# A nanobody against the strands and loops of a plant Hsp70

The surface that this nanobody covered on heat shock protein 70 from flowering plants (Mesangiospermae) consisted mostly of β-strands and adjoining loops. It offered a cluster of hydrophobic side chains, an aromatic patch flanked by glutamates, and backbone groups available for hydrogen bonding.

Target sequence: MVAVTPLSLGYENMNGDMSAMIPKNTTIPTKIEREVTTFQDNQTSVGIYVLEGERTRAKDDNFLGEFTLDGFPPDLRGVPVINIHFDIDANGILNASAEDKTTGQKKKITITRGTLLKEEIEKMLLEAKKYKSEDEEHKKKVKAKNALEN

Starting nanobody: QVQLQESGGGLVQTGGSLRLSCKASGRTSDIRLMAWSRQAPGKQREFVASITWRGGSPYYSGSVKGRFTVSRDNAKETVYLQMNDLKPEDSAVYYCAALEVGFFDPYGLNYDYWGRGTQVTVSS

Structure prediction before any mutation:
Amino acid sequence: MVAVTPLSLGYENMNGDMSAMIPKNTTIPTKIEREVTTFQDNQTSVGIYVLEGERTRAKDDNFLGEFTLDGFPPDLRGVPVINIHFDIDANGILNASAEDKTTGQKKKITITRGTLLKEEIEKMLLEAKKYKSEDEEHKKKVKAKNALEN
Amino acid sequence: QVQLQESGGGLVQTGGSLRLSCKASGRTSDIRLMAWSRQAPGKQREFVASITWRGGSPYYSGSVKGRFTVSRDNAKETVYLQMNDLKPEDSAVYYCAALEVGFFDPYGLNYDYWGRGTQVTVSS
């Protein structure tokens, strides 16, 4: 039997949307990492919502937990380099972590999930299909908004 | 839009307690972090406490840790600040604030919405 993630796993980004780290149907065990940075000058901490689901808006996805990386020195926004790691083992245990590349400081959360009911997984997949048009329209609006700011 | 209304401020003696409330209204489903800040006359606004909306994780400034407790009641869309063992240096206008982003600074002062504030005065 090949074990996979039945739903995507990720975090909530600055736009309030799901940024998937591990896509649905990814064979486990697996690891992925992504660089992020601060969004305010003199920011010395960052809090992260960990999510599961297929909806574009983070509020429509399942909340799995949260953690905060702190203690990094003040700098201009966009300068700190923070690595987010998602590591899911063969038993389906998710370790989500963040590391400040400058200081080496790390914080993590371990998410041990009970068995999801097949019905719960199917409901999420069905809702993602049902609301696909609305989710795509939202993505267009966010993309246009970000382009105006640049 | 989110609107915030603080209540519960007042005059209290050193060593006393007060409980502040902040009622959120409007599009509260978009809130990710709620916070309390304070500003004494002639001082800069400073972080007091925050609580994540989804997970309920609290954060405190060093000056209030162990004395203040932040909590939330999502059904009432209300955040509370229980202030115990109050000291004269805690006297300030206390502001409720809310942030709509999920990639957030739980110790920050940059928020999307602010309440009008409620005065807390601690007498000697």

All structures and binding changes were predicted by computer, and none was measured. Each step mutated the template, meaning the best design so far. Residues are numbered sequentially along each chain, not by an antibody scheme, and belong to the nanobody unless assigned to the target.

## Step 1: R32N/R54L/F104N

R32N/R54L/F104N made the modelled interaction much weaker. Arg32 in CDR1 had formed a salt bridge with target Glu12, and all three original residues had rested against target Tyr49. The variant could not be placed reliably, perhaps because smaller side chains gave up too much of that packing.

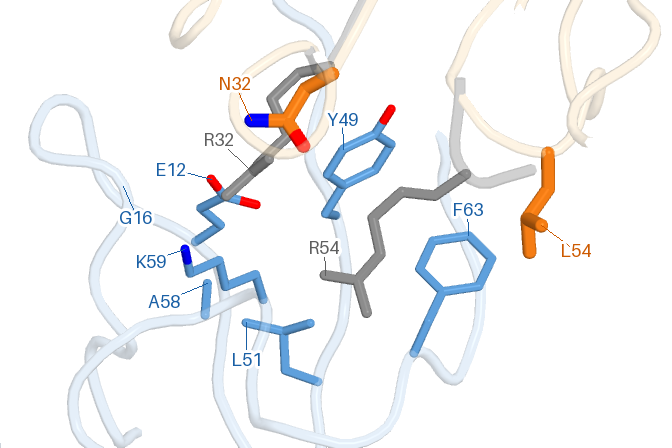
R54L and R32N overlaid on the template's pose near target Glu12, Tyr49 and Phe63, with old side chains gray, new ones orange and target residues blue. In every panel, a dashed line is a polar contact in that particular model; some don't hold up in repeat predictions, and the text doesn't count them.

## Step 2: V101F/F104W

With V101F/F104W, the modelled interaction got stronger, and the variant became the template. In CDR3, Val101 had only grazed the surface, whereas Phe101 lay against target Met14, Asn15 and Gly16. Trp104 kept the backbone hydrogen bond to target Gly47 and added contact with target Ile48. The extra packing plausibly outweighed the loss of Asp30's salt bridge to target Lys59.

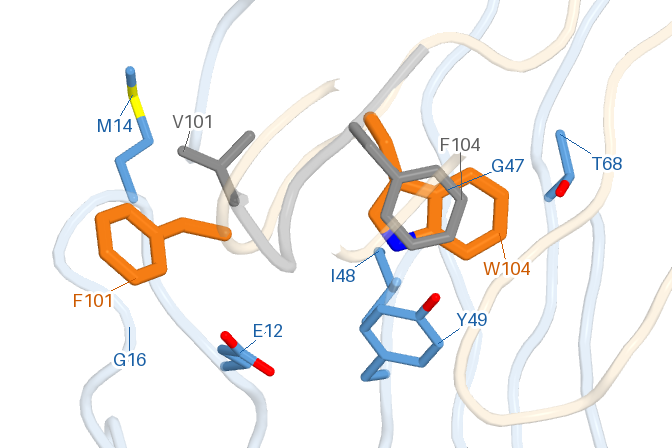
F104W and V101F beside target Met14, Gly16, Gly47 and Tyr49.

## Step 3: D30G/R32H

D30G/R32H sharply weakened the predicted interaction. Asp30 had made little contact in this template. His32 still hydrogen-bonded to target Glu12, but the salt bridge was gone. A mostly neutral histidine may have been a poor partner for the carboxylate, although glycine could also have loosened CDR1.

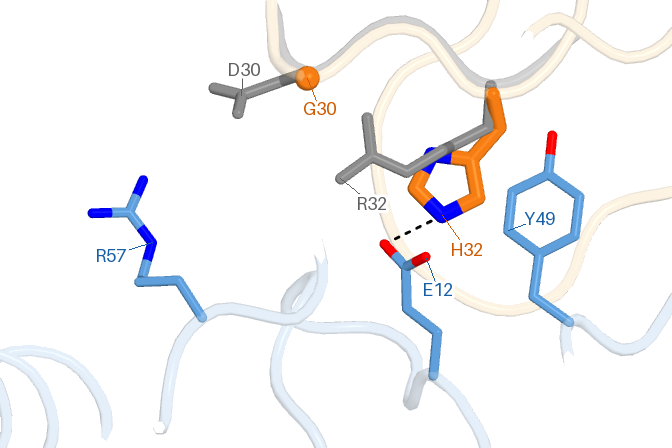
R32H and D30G near target Glu12, Tyr49 and Arg57.

## Step 4: G102H/D105Q/Y107M

The modelled interaction became far weaker with G102H/D105Q/Y107M. His102 touched target Met14 and Phe39 but lost glycine's backbone bond to target Asn13, while Gln105 lost aspartate's hydrogen bond to target Ser45. Position 107 stayed peripheral. The new packing apparently could not replace those polar contacts.

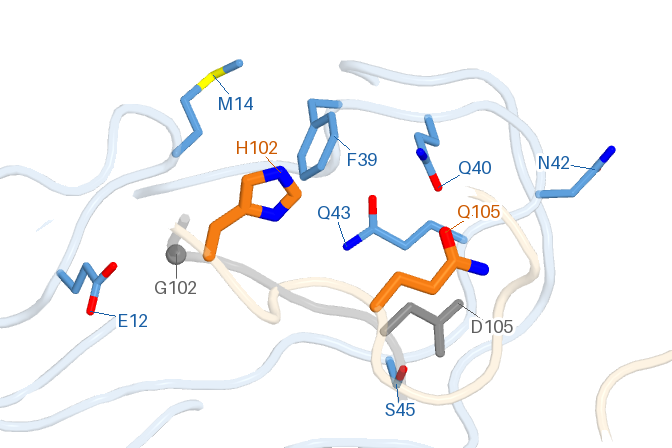
D105Q and G102H with target Met14, Phe39, Gln43 and Ser45.

## Step 5: R54I/G55Y/N110D

R54I/G55Y/N110D strengthened the modelled interaction and was carried forward. In CDR2, Ile54 gave up a salt bridge to target Glu12 but stayed against target Tyr49 and Phe63. Tyr55 added a ring to that aromatic patch and hydrogen-bonded to the backbone of target Phe63, Leu64 and Gly65. Asp110 still touched target Gln40, without asparagine's hydrogen bonds. The tyrosine's contacts offered a plausible explanation, but the three mutations were not tested separately.

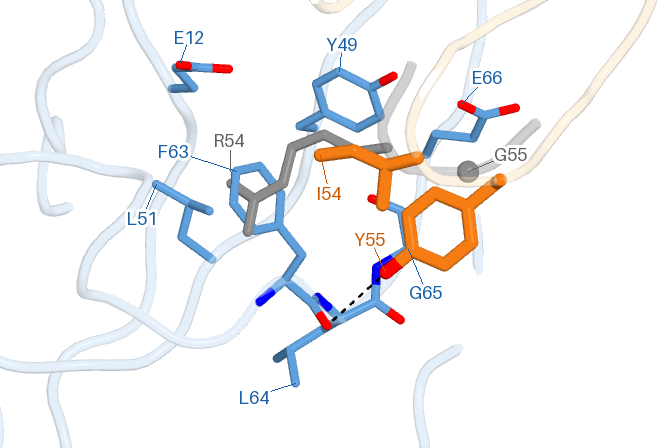
G55Y and R54I beside target Tyr49, Phe63, Leu64 and Gly65.

## Step 6: Y55F/S57T/G102M

After Y55F/S57T/G102M, the computed interaction was much weaker. Phe55 preserved the ring packing but, lacking a hydroxyl, lost the hydrogen bonds to the target backbone. Thr57 retained the bond to target Glu66, while Met102 lost the backbone bonds to target Glu12 and Asn13. Either set of lost bonds could have been costly.

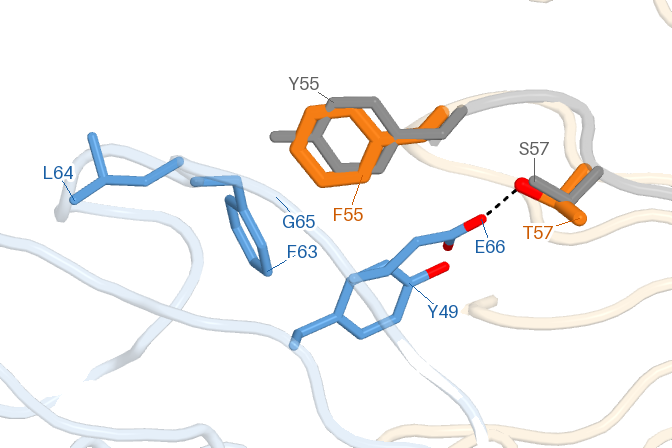
Y55F and S57T near target Phe63, Gly65 and Glu66.

## Step 7: P106V

P106V alone greatly weakened the modelled interaction. Valine kept contact with target Thr68 and gained a backbone hydrogen bond to target Ser45. Over in CDR2, however, Tyr55 lost contact with target Tyr49 and its bonds to target Phe63 and Gly65. Proline's rigidity may have helped both loops sit on the target at once.

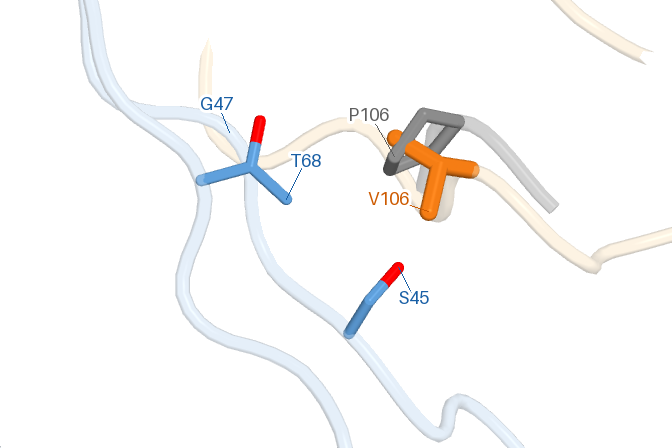
P106V with target Ser45, Gly47 and Thr68.

## Step 8: R32Q/S57Y

R32Q/S57Y left the predicted interaction far weaker, with no dependable binding geometry. Glutamine removed the charge that had paired with target Glu12, and tyrosine put a large ring where Ser57 had bonded to target Glu66. Lost attraction, crowding or both may have been responsible.

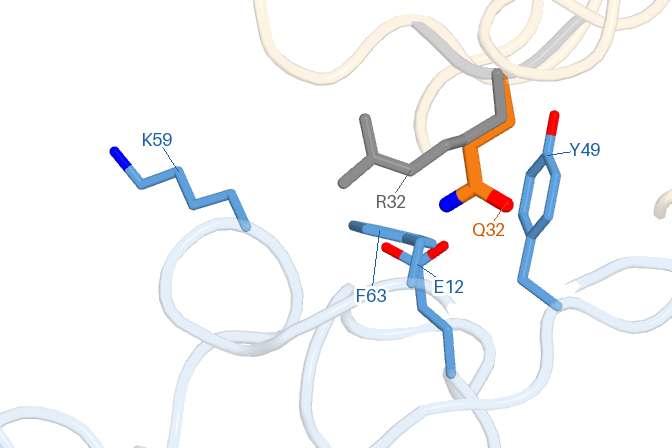
R32Q overlaid on the template's pose near target Glu12 and Tyr49.

## Step 9: S57A/F103Y

With S57A/F103Y, the modelled interaction weakened greatly and the nanobody's placement became uncertain. Alanine lacked the hydroxyl that had bonded to target Glu66. Phe103 had sat among target Tyr11, Val36, Phe39, Val46, Ile48 and Ile84, a hydrophobic pocket where an added hydroxyl would probably be costly to bury.

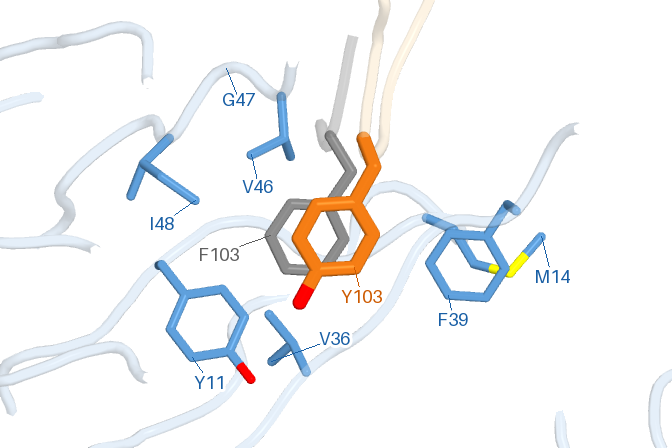
F103Y among target Tyr11, Val36, Phe39, Val46 and Ile48.

## Step 10: G102Q

G102Q was enough to make the computed interaction much weaker, leaving no reliable pose. Gly102 had bonded through its backbone to target Glu12 and Asn13. Such a close approach may have left little room for a side chain, or required a backbone shape that glycine adopts most easily.

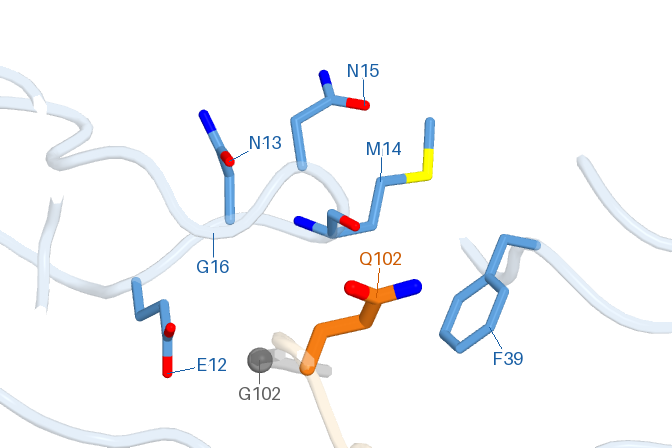
G102Q overlaid on the template's pose beside target Glu12, Asn13 and Met14.

## Step 11: D105Q

The modelled interaction got much weaker with D105Q alone. Glutamine exchanged the hydrogen bond to target Ser45 for one to target Gln40. Backbone bonds from Gly102 to target Asn13 and from Phe103 to target Gly47 also disappeared, suggesting that the shorter, charged aspartate had helped position CDR3.

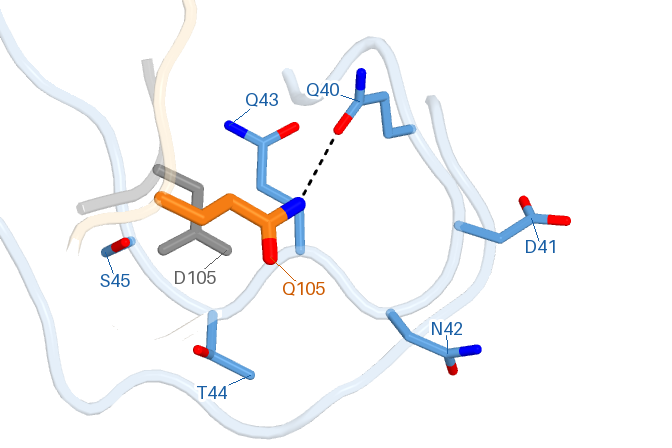
D105Q near target Gln40, Gln43 and Ser45.

## Step 12: L99K

L99K gave a stronger modelled interaction and entered the template. Leu99 had made no consistent contact, and Lys99 only brushed target Met14 and Phe39. Phe101 gained contact with target Glu12 and Trp104 with target Thr68, but hydrogen bonds were lost, including the same backbone bonds as in step 11. The contacts did not explain the gain.

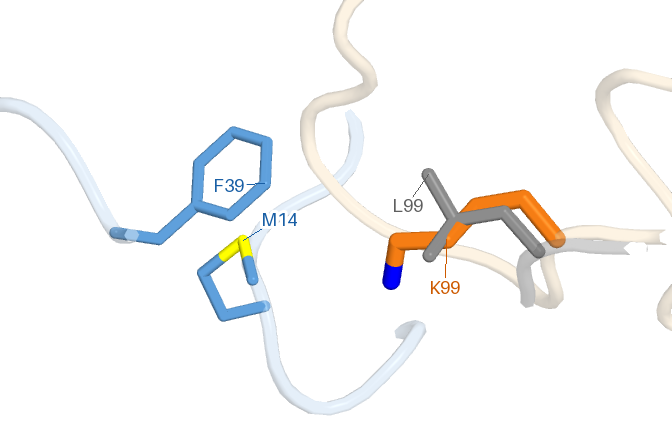
L99K near target Met14 and Phe39.

## Step 13: I54Y/F101L/D110S

I54Y/F101L/D110S made the predicted interaction far weaker. Leu101 lost phenylalanine's contacts with target Met14, Asn15 and Gly16, and Ser110 scarcely reached target Gln40. Tyr54 stayed on the aromatic patch, but its neighbor Tyr55 lost some packing and hydrogen bonds. The damage may therefore have involved both CDR2 and CDR3.

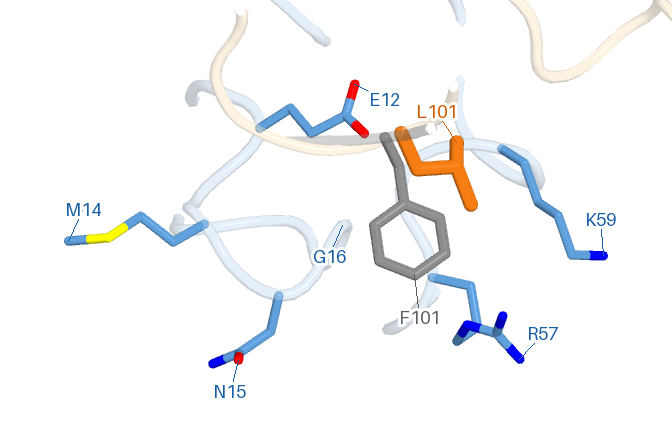
F101L with target Glu12, Met14, Gly16 and Lys59.

## Step 14: Y55L/F101N/P106M

A much weaker modelled interaction followed Y55L/F101N/P106M. Leu55 lost tyrosine's bonds to the target backbone and its contact with target Tyr49. Asn101 stayed by target Met14 and bonded to its backbone, while Met106 packed more widely than proline had. These additions apparently failed to offset the loss of aromatic rings and loop rigidity.

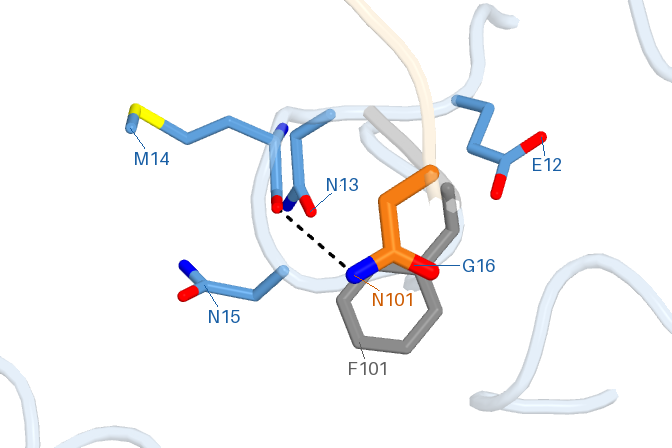
F101N beside target Met14, Asn15 and Gly16.

## Step 15: D105Y/Y107L

D105Y/Y107L severely weakened the computed interaction, and no trustworthy pose emerged. Asp105 had bonded to target Ser45, whereas Tyr107 had only skimmed target Ser45 and Asp70. Given step 11, losing the aspartate was a likely cause, though Leu107 could have contributed.

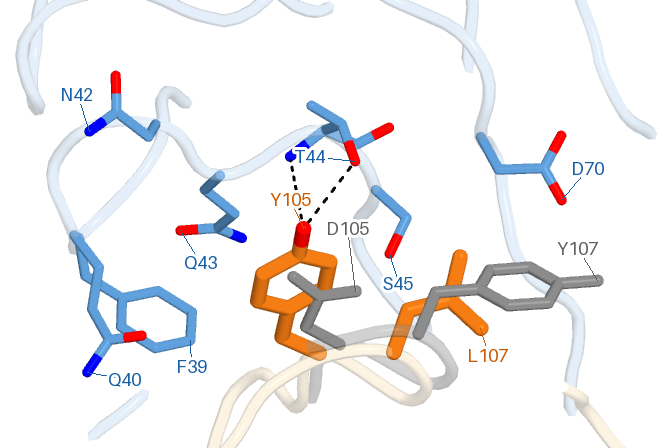
D105Y and Y107L near target Gln43, Ser45 and Asp70.

## Step 16: W104F

The reversion W104F left the modelled interaction essentially unchanged, and the template kept tryptophan. Phenylalanine preserved the backbone bond to target Gly47 and the packing against target Tyr49, while touching target Ile48 in place of target Glu66 and Thr68. Either ring seemed sufficient here, hinting that V101F had mattered more in step 2, although the template had since changed.

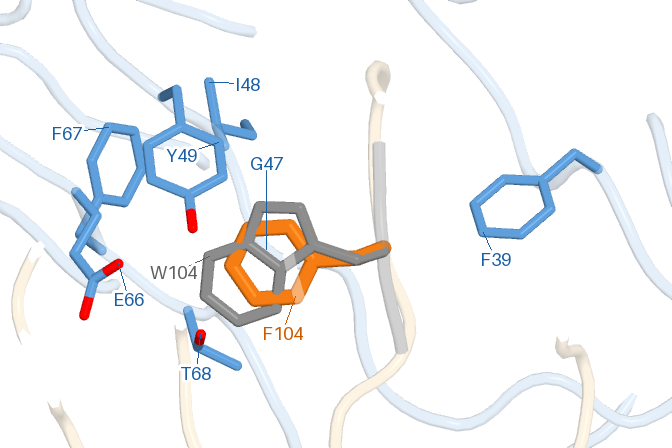
W104F beside target Gly47, Ile48, Tyr49 and Thr68.

## Step 17: G102D

With G102D, the modelled interaction became far weaker and the complex could not be predicted reliably. Glycine's backbone had bonded to target Glu12, which might repel an aspartate. Neutral glutamine had also fared badly, however, so crowding or backbone strain was the more general explanation.

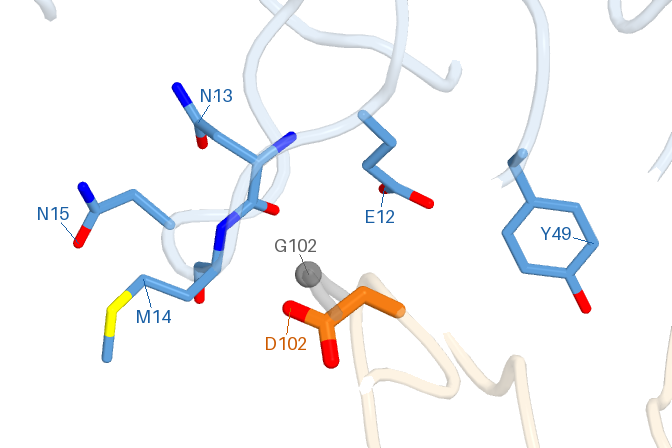
G102D near target Glu12, Asn13 and Met14.

## The resulting design: R54I/G55Y/L99K/V101F/F104W/N110D

The best design was the template from step 12, which also carried the mutations of steps 2 and 5. Its modelled interaction was much stronger than that of the starting nanobody, and its interface was predicted with confidence.

Final sequence: QVQLQESGGGLVQTGGSLRLSCKASGRTSDIRLMAWSRQAPGKQREFVASITWIYGSPYYSGSVKGRFTVSRDNAKETVYLQMNDLKPEDSAVYYCAAKEFGFWDPYGLDYDYWGRGTQVTVSS

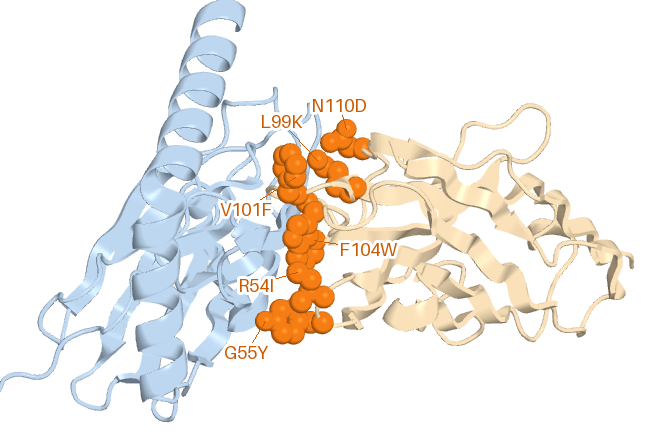
The final complex, with the target pale blue, the nanobody pale orange and side chains that differ from the start as orange spheres.

## What this target wants from a binder

The predictions favored a CDR3 with aromatic rings around a glycine: Phe101 against target Met14 to Gly16, Gly102 close to target Glu12, Phe103 in the hydrophobic pocket, and tryptophan or phenylalanine at 104 over target Gly47 and Tyr49. They also favored the short, acidic Asp105 and rigid Pro106 beside target Ser45 and, for unclear reasons, lysine over leucine at 99.

In the other loops, the preferred design paired the positive Arg32 with target Glu12 and the small, polar Ser57 with target Glu66. Ile54 and Tyr55 covered target Tyr49 and Phe63, with the tyrosine also bonding to the target backbone. These preferences were less certain because they came from combined mutations.

The changes most clearly disfavored by the predictions were adding a side chain at 102 and replacing Asp105 or Pro106. Combined mutations also argued against removing the charge at 32, removing the hydroxyl at 55, giving up the ring at 101 or adding a hydroxyl at 103.